Designing a minibinder against an archaeal flavodoxin

The target is a flavodoxin from Candidatus Lokiarchaeota archaeon. The site is a largely helical patch of aromatic and aliphatic side chains, bordered by charged and polar residues.

Target sequence: MKSIIAFYTRTGNTKKVAELIEKQLNADTEEIIDKKNRSGFFGWLKSGYHATMGKTTEIGELKSDPSQYDIIILGTPNWNKRMTPAIRTYINRFKEDFKNVAIYCTAEGRGVDSLLGDLKELIGKEPIAKMGFIKKDAEENVLDIKIKEFTEKIQNSMKVD

Starting binder, 63 residues in three helices: MLSEEEAERLLIERLEQRFGREGVERARREGDDGDGSDRKERIMELAIALLAEIEAAEERRSR

A model of the two together, with the target as the first chain:
């Protein structure tokens, strides 16, 4: 089983989850870089607007070819209940090459189901696993349990294939 | 035509008129990964509406 975690992060939370998943699956990682400046308060407001409107963006040069992986694990922060423009761009560009897909998001607590639905709709097929990692998961010491649940679901799905 | 700097200034002024300077500063410090407070959501909702109006006006001028 060859897997890659393709994720976007603005402040590092989605990357921290990617690192925990990587440890469990021994997956490759690809951090997708958004070339648009997302920093600062105005950047925050525009980011929510861009995600809400379903906009794409210019992304940095990729080092990995998703067609070479059995599983693509997509990760995005929750920007106003929608996926980030960087992840939308990545999916639009490569979804025809995806074999099996898993999705996760990082969120404050609201909008997880809407965001995961937004991802599923754009991908156009059922993910083999999906999970929202919220801020209080770490506060309540359940983050590791949820990571294990997510990664075991991925592993079990591939055994049946 | 508004420059990006002028659009930012207008947006911040409108947000401060509605939510007060301190309310806007608190939302600024919290960022995208803070608690989902009602104030923060209302600020984002107004900002989205204002940015959509700015973008629509720019499209009309460029036609």
């Amino acid at each position: 089983m060859k897997s890659i975690i393709a994720f976007y992060t603005r402040t590092g939370n989605t990357k921290k989850v990617a690192e925990l998943i990587e440890k469990q699956l021994n997956a490759d990682t690809e951090e997708i870089i958004d070339k648009k400046n997302r920093s600062g308060f105005f950047g925050w407001l525009k980011s929510g607007y861009h995600a809400t409107m379903g906009k794409t963006t210019e992304i940095g040069e990729l080092k990995s070819d998703p067609s070479q992986y059995d599983i693509i694990i997509l990760g995005t922060p929750n920007w106003n209940k929608r996926m980030t423009p960087a992840i939308r761009t990545y999916i639009n560009r490569f979804k025809e090459d995806f074999k099996n897909v898993a999705i996760y998001c990082t969120a404050e607590g609201r909008g997880v189901d809407s965001l995961l639905g937004d991802l599923k709709e754009l991908i156009g097929k059922e993910p083999i696993a999906k999970m929202g990692f919220i801020k209080k998961d770490a506060e309540e010491n359940v983050l590791d349990i949820k990571i294990k649940e997510f990664t075991e679901k991925i592993q079990n799905s591939m055994k049946v294939d | 035509m508004l420059s990006e700097e002028e659009a930012e200034r207008l947006l911040i002024e409108r947000l401060e008129q509605r939510f007060g300077r301190e309310g806007v500063e608190r939302a600024r410090r919290e960022g995208d990964d803070g608690d989902g407070s009602d104030r923060k959501e209302r600020i984002m909702e107004l900002a989205i509406a204002l940015l959509a109006e700015i973008e629509a006006a720019e499209e009309r001028r460029s036609r």

All structures and outcomes here are computed predictions rather than laboratory measurements. Target residues are labelled as such, and all others belong to the binder. The parent sequence is the best design so far.

1. Glu4Tyr + Asp33Met. Glu4 lies against target Phe42 and forms a salt bridge with target Lys46, while Asp33 only grazes the target. The design is inferior by the score. Tyr4 hydrogen-bonds to the lysine, and Met33 reaches target Trp44, Gly48, Trp79 and Asn80. Losing the salt bridges from Glu4 and from Asp32 to target Arg10 may outweigh the added packing.

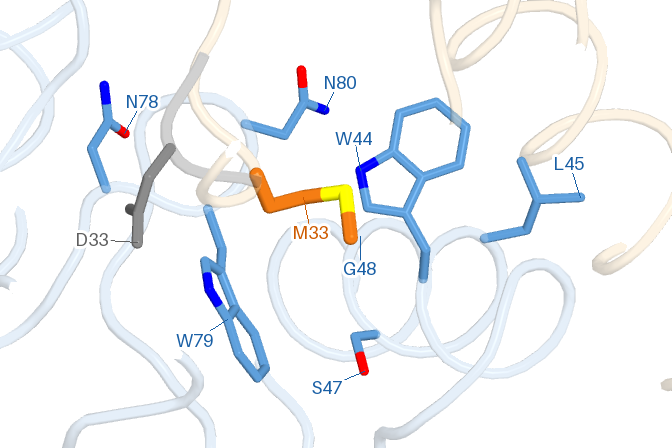
Asp33Met, with the old binder overlaid on the new pose, the old side chain gray, the new one orange, and target residues including Trp44, Trp79 and Asn80 blue. Dashes in these pictures mark polar contacts in a single prediction; a bond that most other predictions lack is treated as absent in the text.

2. Glu8Asp + Gly31Ala + Asp35Ser + Glu41Gln. Glu8 touches target Phe42, Gly31 has no steady partner, Asp35 brushes target Glu108, and Glu41 pairs with target Arg110. Superior by the score, this becomes the parent sequence. Asp8 adds a salt bridge to target Lys46, Ala31 meets target Trp44, and Gln41 trades its ion pair for a hydrogen bond to target Asn80. Ser35 stays peripheral, and Ile12 moves from target Phe41 to Phe42. Any of these changes could contribute.

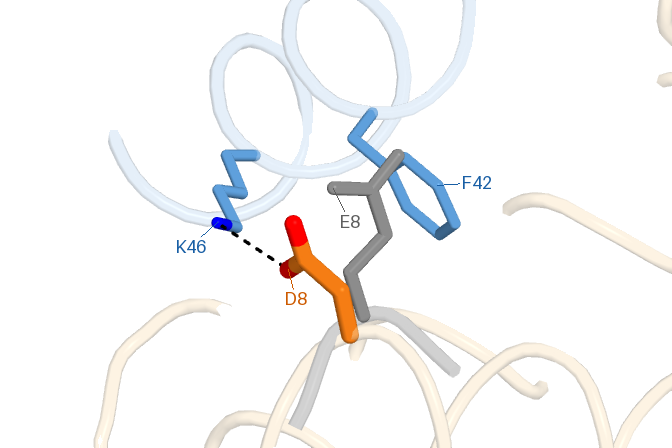
Glu8Asp beside target Phe42 and Lys46.

3. Ala27Tyr + Ala31Phe + Lys40Asn + Leu51Val. Ala27 skims target Phe41, Ala31 and Lys40 contact target Trp44, Lys40 also pairs with target Glu108, and Leu51 rests on target Lys46 and Tyr49. The result is far inferior by the score, with no reliable binding arrangement predicted. The new rings may crowd the interface while the shorter side chains give up contacts.

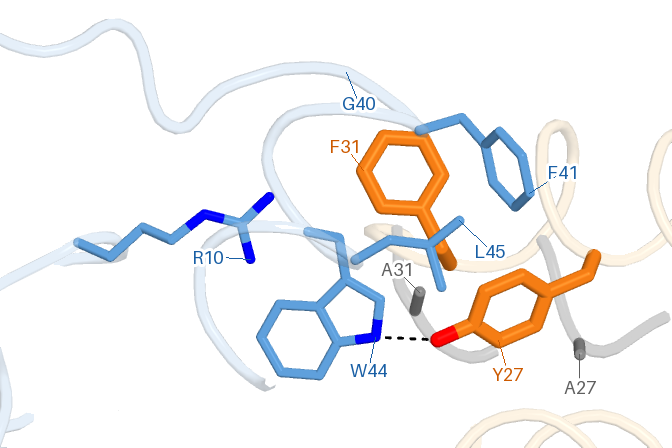
Ala31Phe and Ala27Tyr near target Phe41 and Trp44.

4. Gln41Glu + Ile48Met. Gln41 hydrogen-bonds to target Asn80, and Ile48 covers target Gly48, Tyr49 and Thr52. By the score this pair is far inferior, and the binder's placement is uncertain. Flexible methionine may fit the surface over a glycine less well than branched isoleucine, though the restored negative charge could also matter.

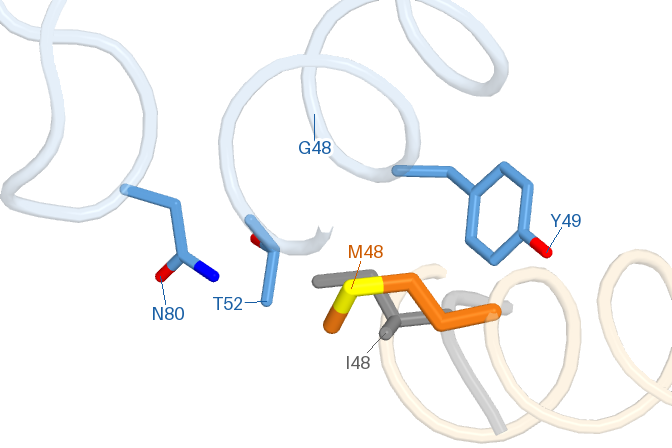
Ile48Met near target Gly48, Tyr49 and Thr52.

5. Leu15Lys + Val24Tyr + Gln41Met + Leu51Tyr. On the target, Leu15 grazes Leu45, Val24 touches Phe41, Gln41 bonds to Asn80, and Leu51 meets Lys46 and Tyr49. The design is far inferior by the score and yields no dependable complex. Added charge and bulk near the hydrophobic patch are plausible causes, as is removing the glutamine amide.

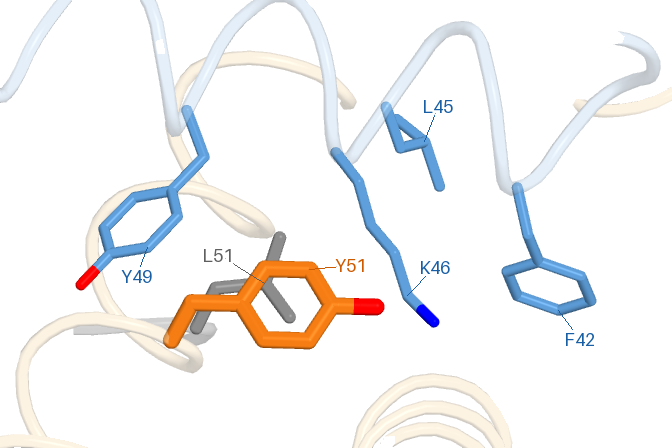
Leu51Tyr beside target Lys46 and Tyr49.

6. Asp8Met + Leu11Ile + Arg28Phe + Met44Phe. Asp8 pairs with target Lys46, Leu11 contacts target Phe42 and Leu45, Arg28 lies along target Phe41, and Met44 spans target Trp44, Leu45 and Gly48. This combination is far inferior by the score. Its geometry is unresolved, but methionine cannot keep the salt bridge, and a rigid ring may not fit where Met44 does.

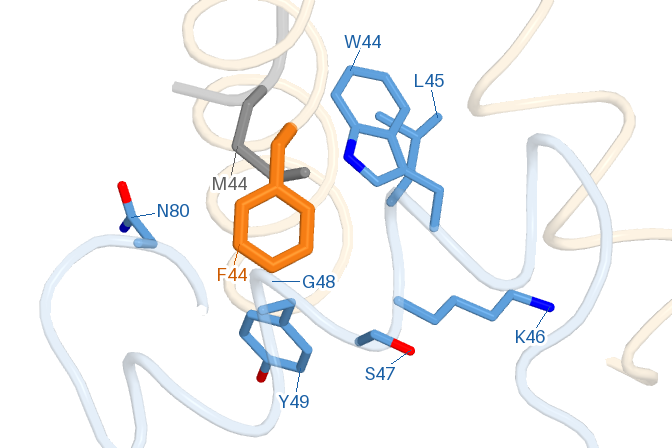
Met44Phe, overlaid on the parent's pose, near target Trp44, Leu45 and Gly48.

7. Leu11Ala + Ile48Met. Leu11 sits against target Phe42 and Leu45, and Ile48 against target Gly48, Tyr49 and Thr52. The design proves far inferior by the score and cannot be placed reliably. Alanine probably removes useful hydrophobic surface. Ile48Met, shared with design 4, is also suspect, although neither design isolates it.

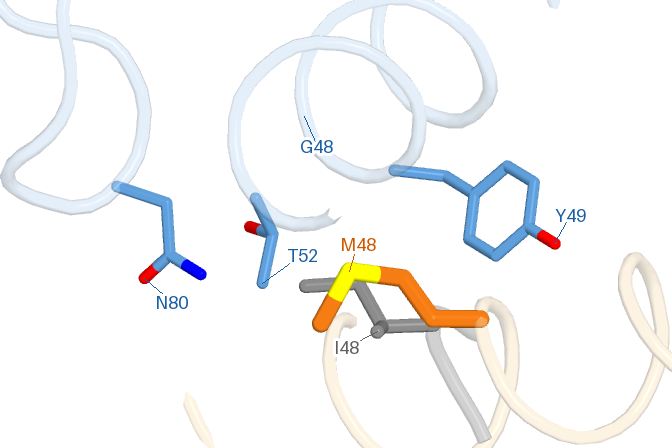
Ile48Met with target Gly48, Tyr49, Thr52 and Asn80.

8. Lys40Arg + Glu55Asp. Lys40 contacts target Trp44 and Glu108, while Glu55 hydrogen-bonds to target Tyr49 and pairs with target Lys55. By the score, the result is inferior. Asp55 keeps its partners, but Arg40 loses the salt bridge and Gln41 loses its bond to target Asn80. Side-chain shape and reach seem to matter even when charge is conserved.

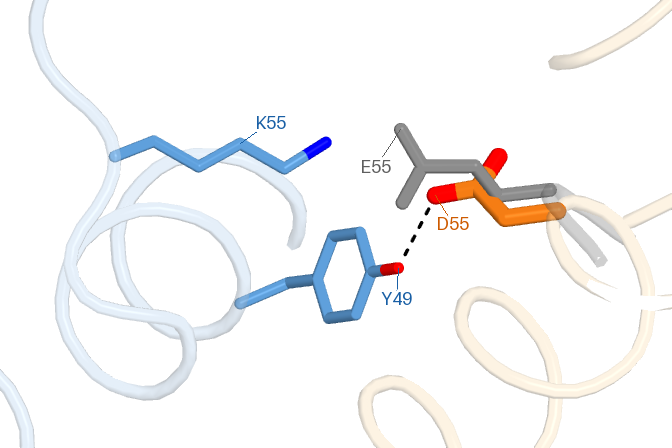
Glu55Asp beside target Tyr49 and Lys55.

9. Ser3Thr + Asp8Glu + Ile12Val + Glu25Ala. Ser3 and Glu25 have no lasting target contact. Asp8 and Ile12 touch target Phe42, and Asp8 pairs with target Lys46. The design is about equal by the score, so the parent sequence stays. Glu8 and Val12 preserve those contacts, suggesting tolerance for similar side chains, although Lys40 loses its bridge to target Glu108.

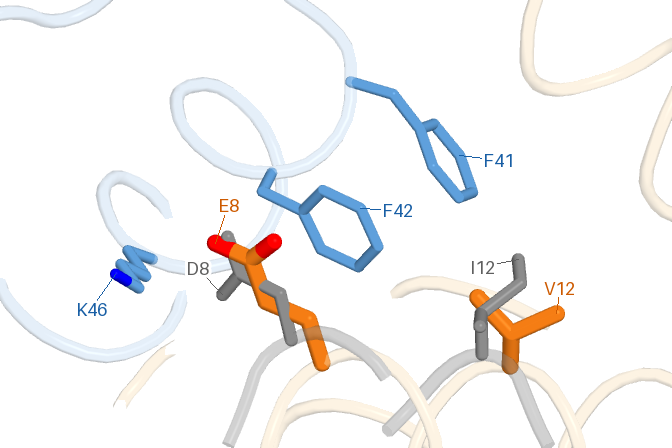
Asp8Glu and Ile12Val near target Phe41, Phe42 and Lys46.

10. Arg28Trp + Met44Ile. Arg28 leans on target Phe41, and Met44 on target Trp44, Leu45 and Gly48. This design is far inferior by the score, and no trustworthy pose emerges. Isoleucine may lack methionine's reach, or tryptophan may be too bulky at position 28.

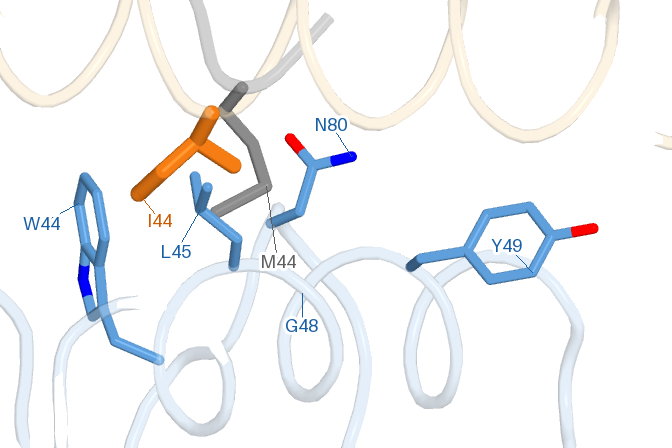
Met44Ile near target Trp44, Leu45 and Gly48.

11. Asp8Phe + Ala31Gly. Asp8 engages target Phe42 and Lys46, and Ala31 touches target Trp44. The pair is far inferior by the score, leaving the contacts uncertain. Losing both an acid and a packing methyl group is a likely cause, and glycine may also loosen helix 2.

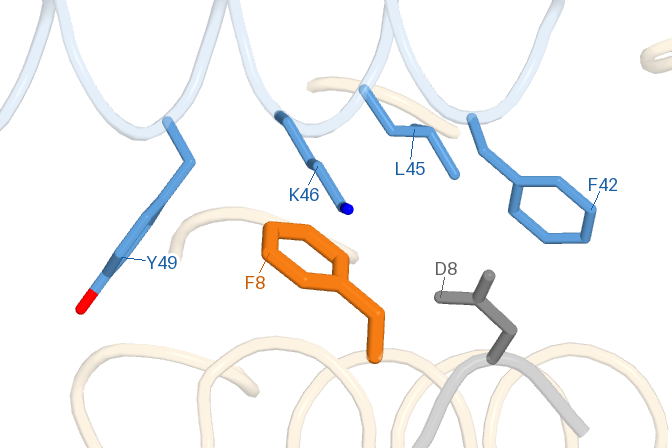
Asp8Phe beside target Phe42 and Lys46.

12. Ala31Val + Gln41Glu + Ala47Leu + Ala52Val. The old residues contact target Trp44, Asn80, Leu45 and Tyr49, respectively. By the score, the design is far inferior. Val31 and Leu47 now also reach target Phe41, Val52 keeps its partner, and Glu41 lies against target Glu108. The binder shifts, taking Asp8 and Leu11 off target Phe42. Enlarging the alanines may push the helices out of position, and the neighbouring acids may repel.

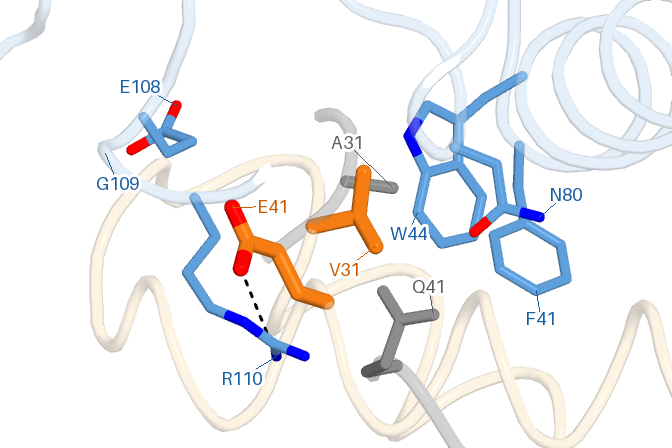
Ala31Val and Gln41Glu near target Phe41, Trp44, Asn80 and Glu108.

13. Ile43Asp + Glu55Arg. Ile43 makes only glancing contact with target Leu45, whereas Glu55 engages target Tyr49 and Lys55. The outcome is far inferior by the score, without a credible model of the complex. Arginine would face a like charge, and aspartate could disturb the binder's own hydrophobic packing.

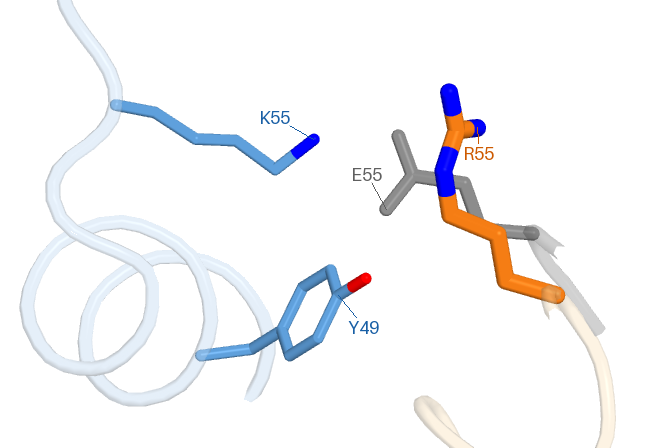
Glu55Arg, overlaid on the parent's pose, beside target Tyr49 and Lys55.

14. Leu11Gln + Ala31Leu. Leu11 covers target Phe42 and Leu45, and Ala31 abuts target Trp44. This variant is far inferior by the score, and its position is unclear. A polar amide probably suits the hydrophobic patch poorly, while leucine may overfill the space beside the tryptophan.

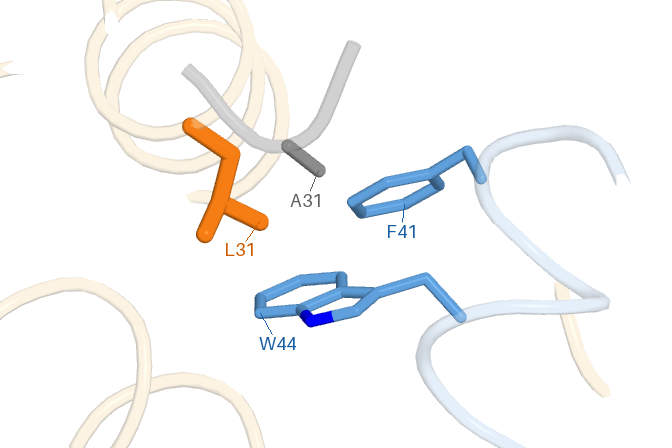
Ala31Leu, overlaid on the parent's pose, near target Phe41 and Trp44.

15. Ala31Ser + Glu55Asp. Ala31 contacts target Trp44, and Glu55 contacts target Tyr49 and Lys55. The design is inferior by the score. Ser31 keeps its packing and adds a backbone hydrogen bond with target Arg10, but the salt bridges to target Lys55 and Glu108 disappear. Together with design 8, this suggests that the longer acid suits position 55, without proving it.

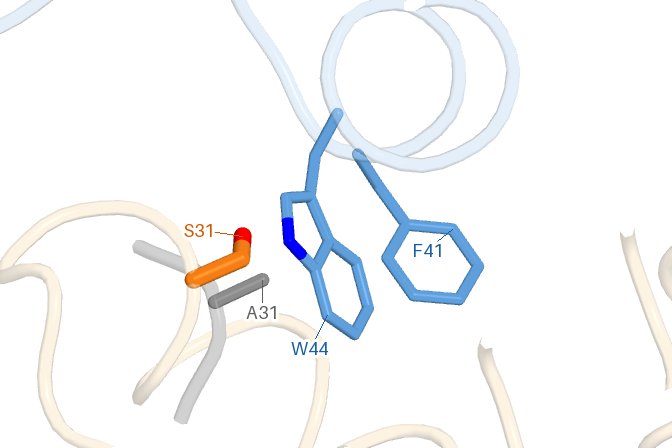
Ala31Ser beside target Phe41 and Trp44.

16. Asp8Glu + Leu15Tyr. Asp8 meets target Phe42 and Lys46, and Leu15 just reaches target Leu45. By the score this is far inferior, with no convincing pose. Since Glu8 is tolerated in design 9, tyrosine is the likelier cause, perhaps through crowding.

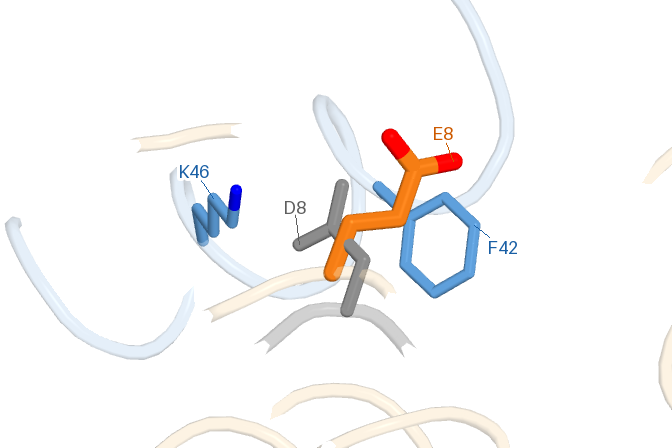
Asp8Glu, overlaid on the parent's pose, beside target Phe42 and Lys46.

17. Asp8Ile + Ala27Met + Arg28Phe + Leu51Tyr. Asp8 pairs with target Lys46, Ala27 and Arg28 adjoin target Phe41, and Leu51 contacts target Lys46 and Tyr49. The set is far inferior by the score, and its interface cannot be assigned. The lost salt bridge and added bulk may both contribute.

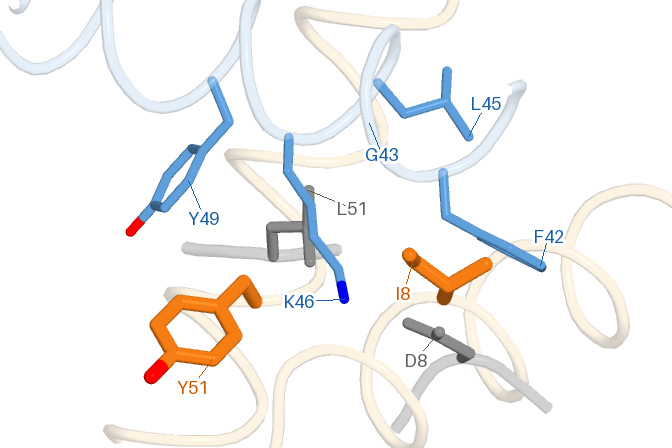
Leu51Tyr and Asp8Ile, overlaid on the parent's pose, near target Phe42, Lys46 and Tyr49.

18. Glu4Asp + Ala7Ile. Glu4 forms a salt bridge with target Lys46, and Ala7 has no steady partner. The design is superior by the score and becomes the parent sequence. Both new residues merely brush that lysine, while Leu11 loses its packing against target Leu45, and Glu55 against target Tyr49. The contacts do not explain the gain.

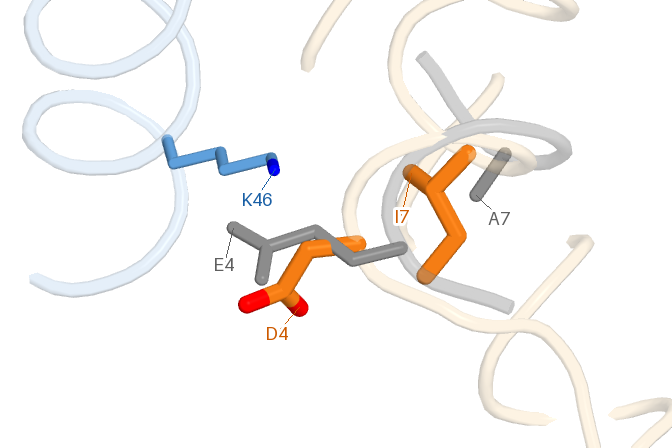
Glu4Asp and Ala7Ile beside target Lys46.

Design 18 is the best overall and is far superior to the start by the score. It carries Glu4Asp + Ala7Ile + Glu8Asp + Gly31Ala + Asp35Ser + Glu41Gln.

Final sequence: MLSDEEIDRLLIERLEQRFGREGVERARREADDGSGSDRKQRIMELAIALLAEIEAAEERRSR

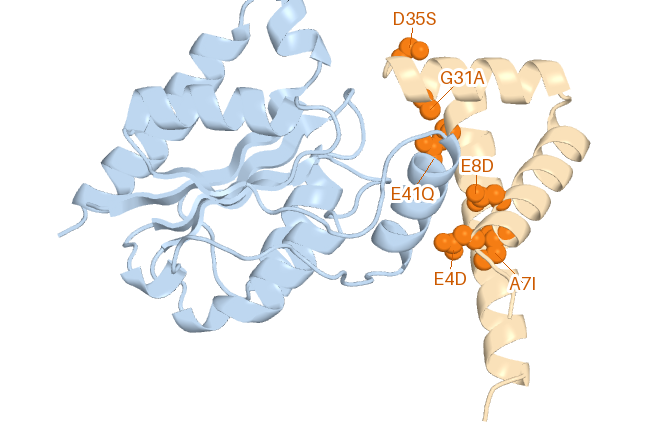
The final complex, with the target pale blue, the binder pale orange, and side chains that differ from the start as orange spheres.

Against this target, the predictions favor a closely fitted, mostly aliphatic binder face. Leu11 and Ile12 cover target Phe42, while Leu15, Val24 and Arg28 surround target Phe41. Met44, Ile48 and Leu51 follow the target helix from Trp44 to Thr52, with small alanines at binder positions 31, 47 and 52.

Around this face, they favor an acid at position 8 for target Lys46, Lys40 for target Glu108, Gln41 for target Asn80, and Glu55 for target Tyr49 and Lys55. Asp4 and Ile7 are favored as a pair at the edge. Although the mutations come in groups, the predictions argue against adding aromatic rings, enlarging the three contact alanines, making hydrophobic positions polar, or removing complementary charges at positions 8, 40 and 55.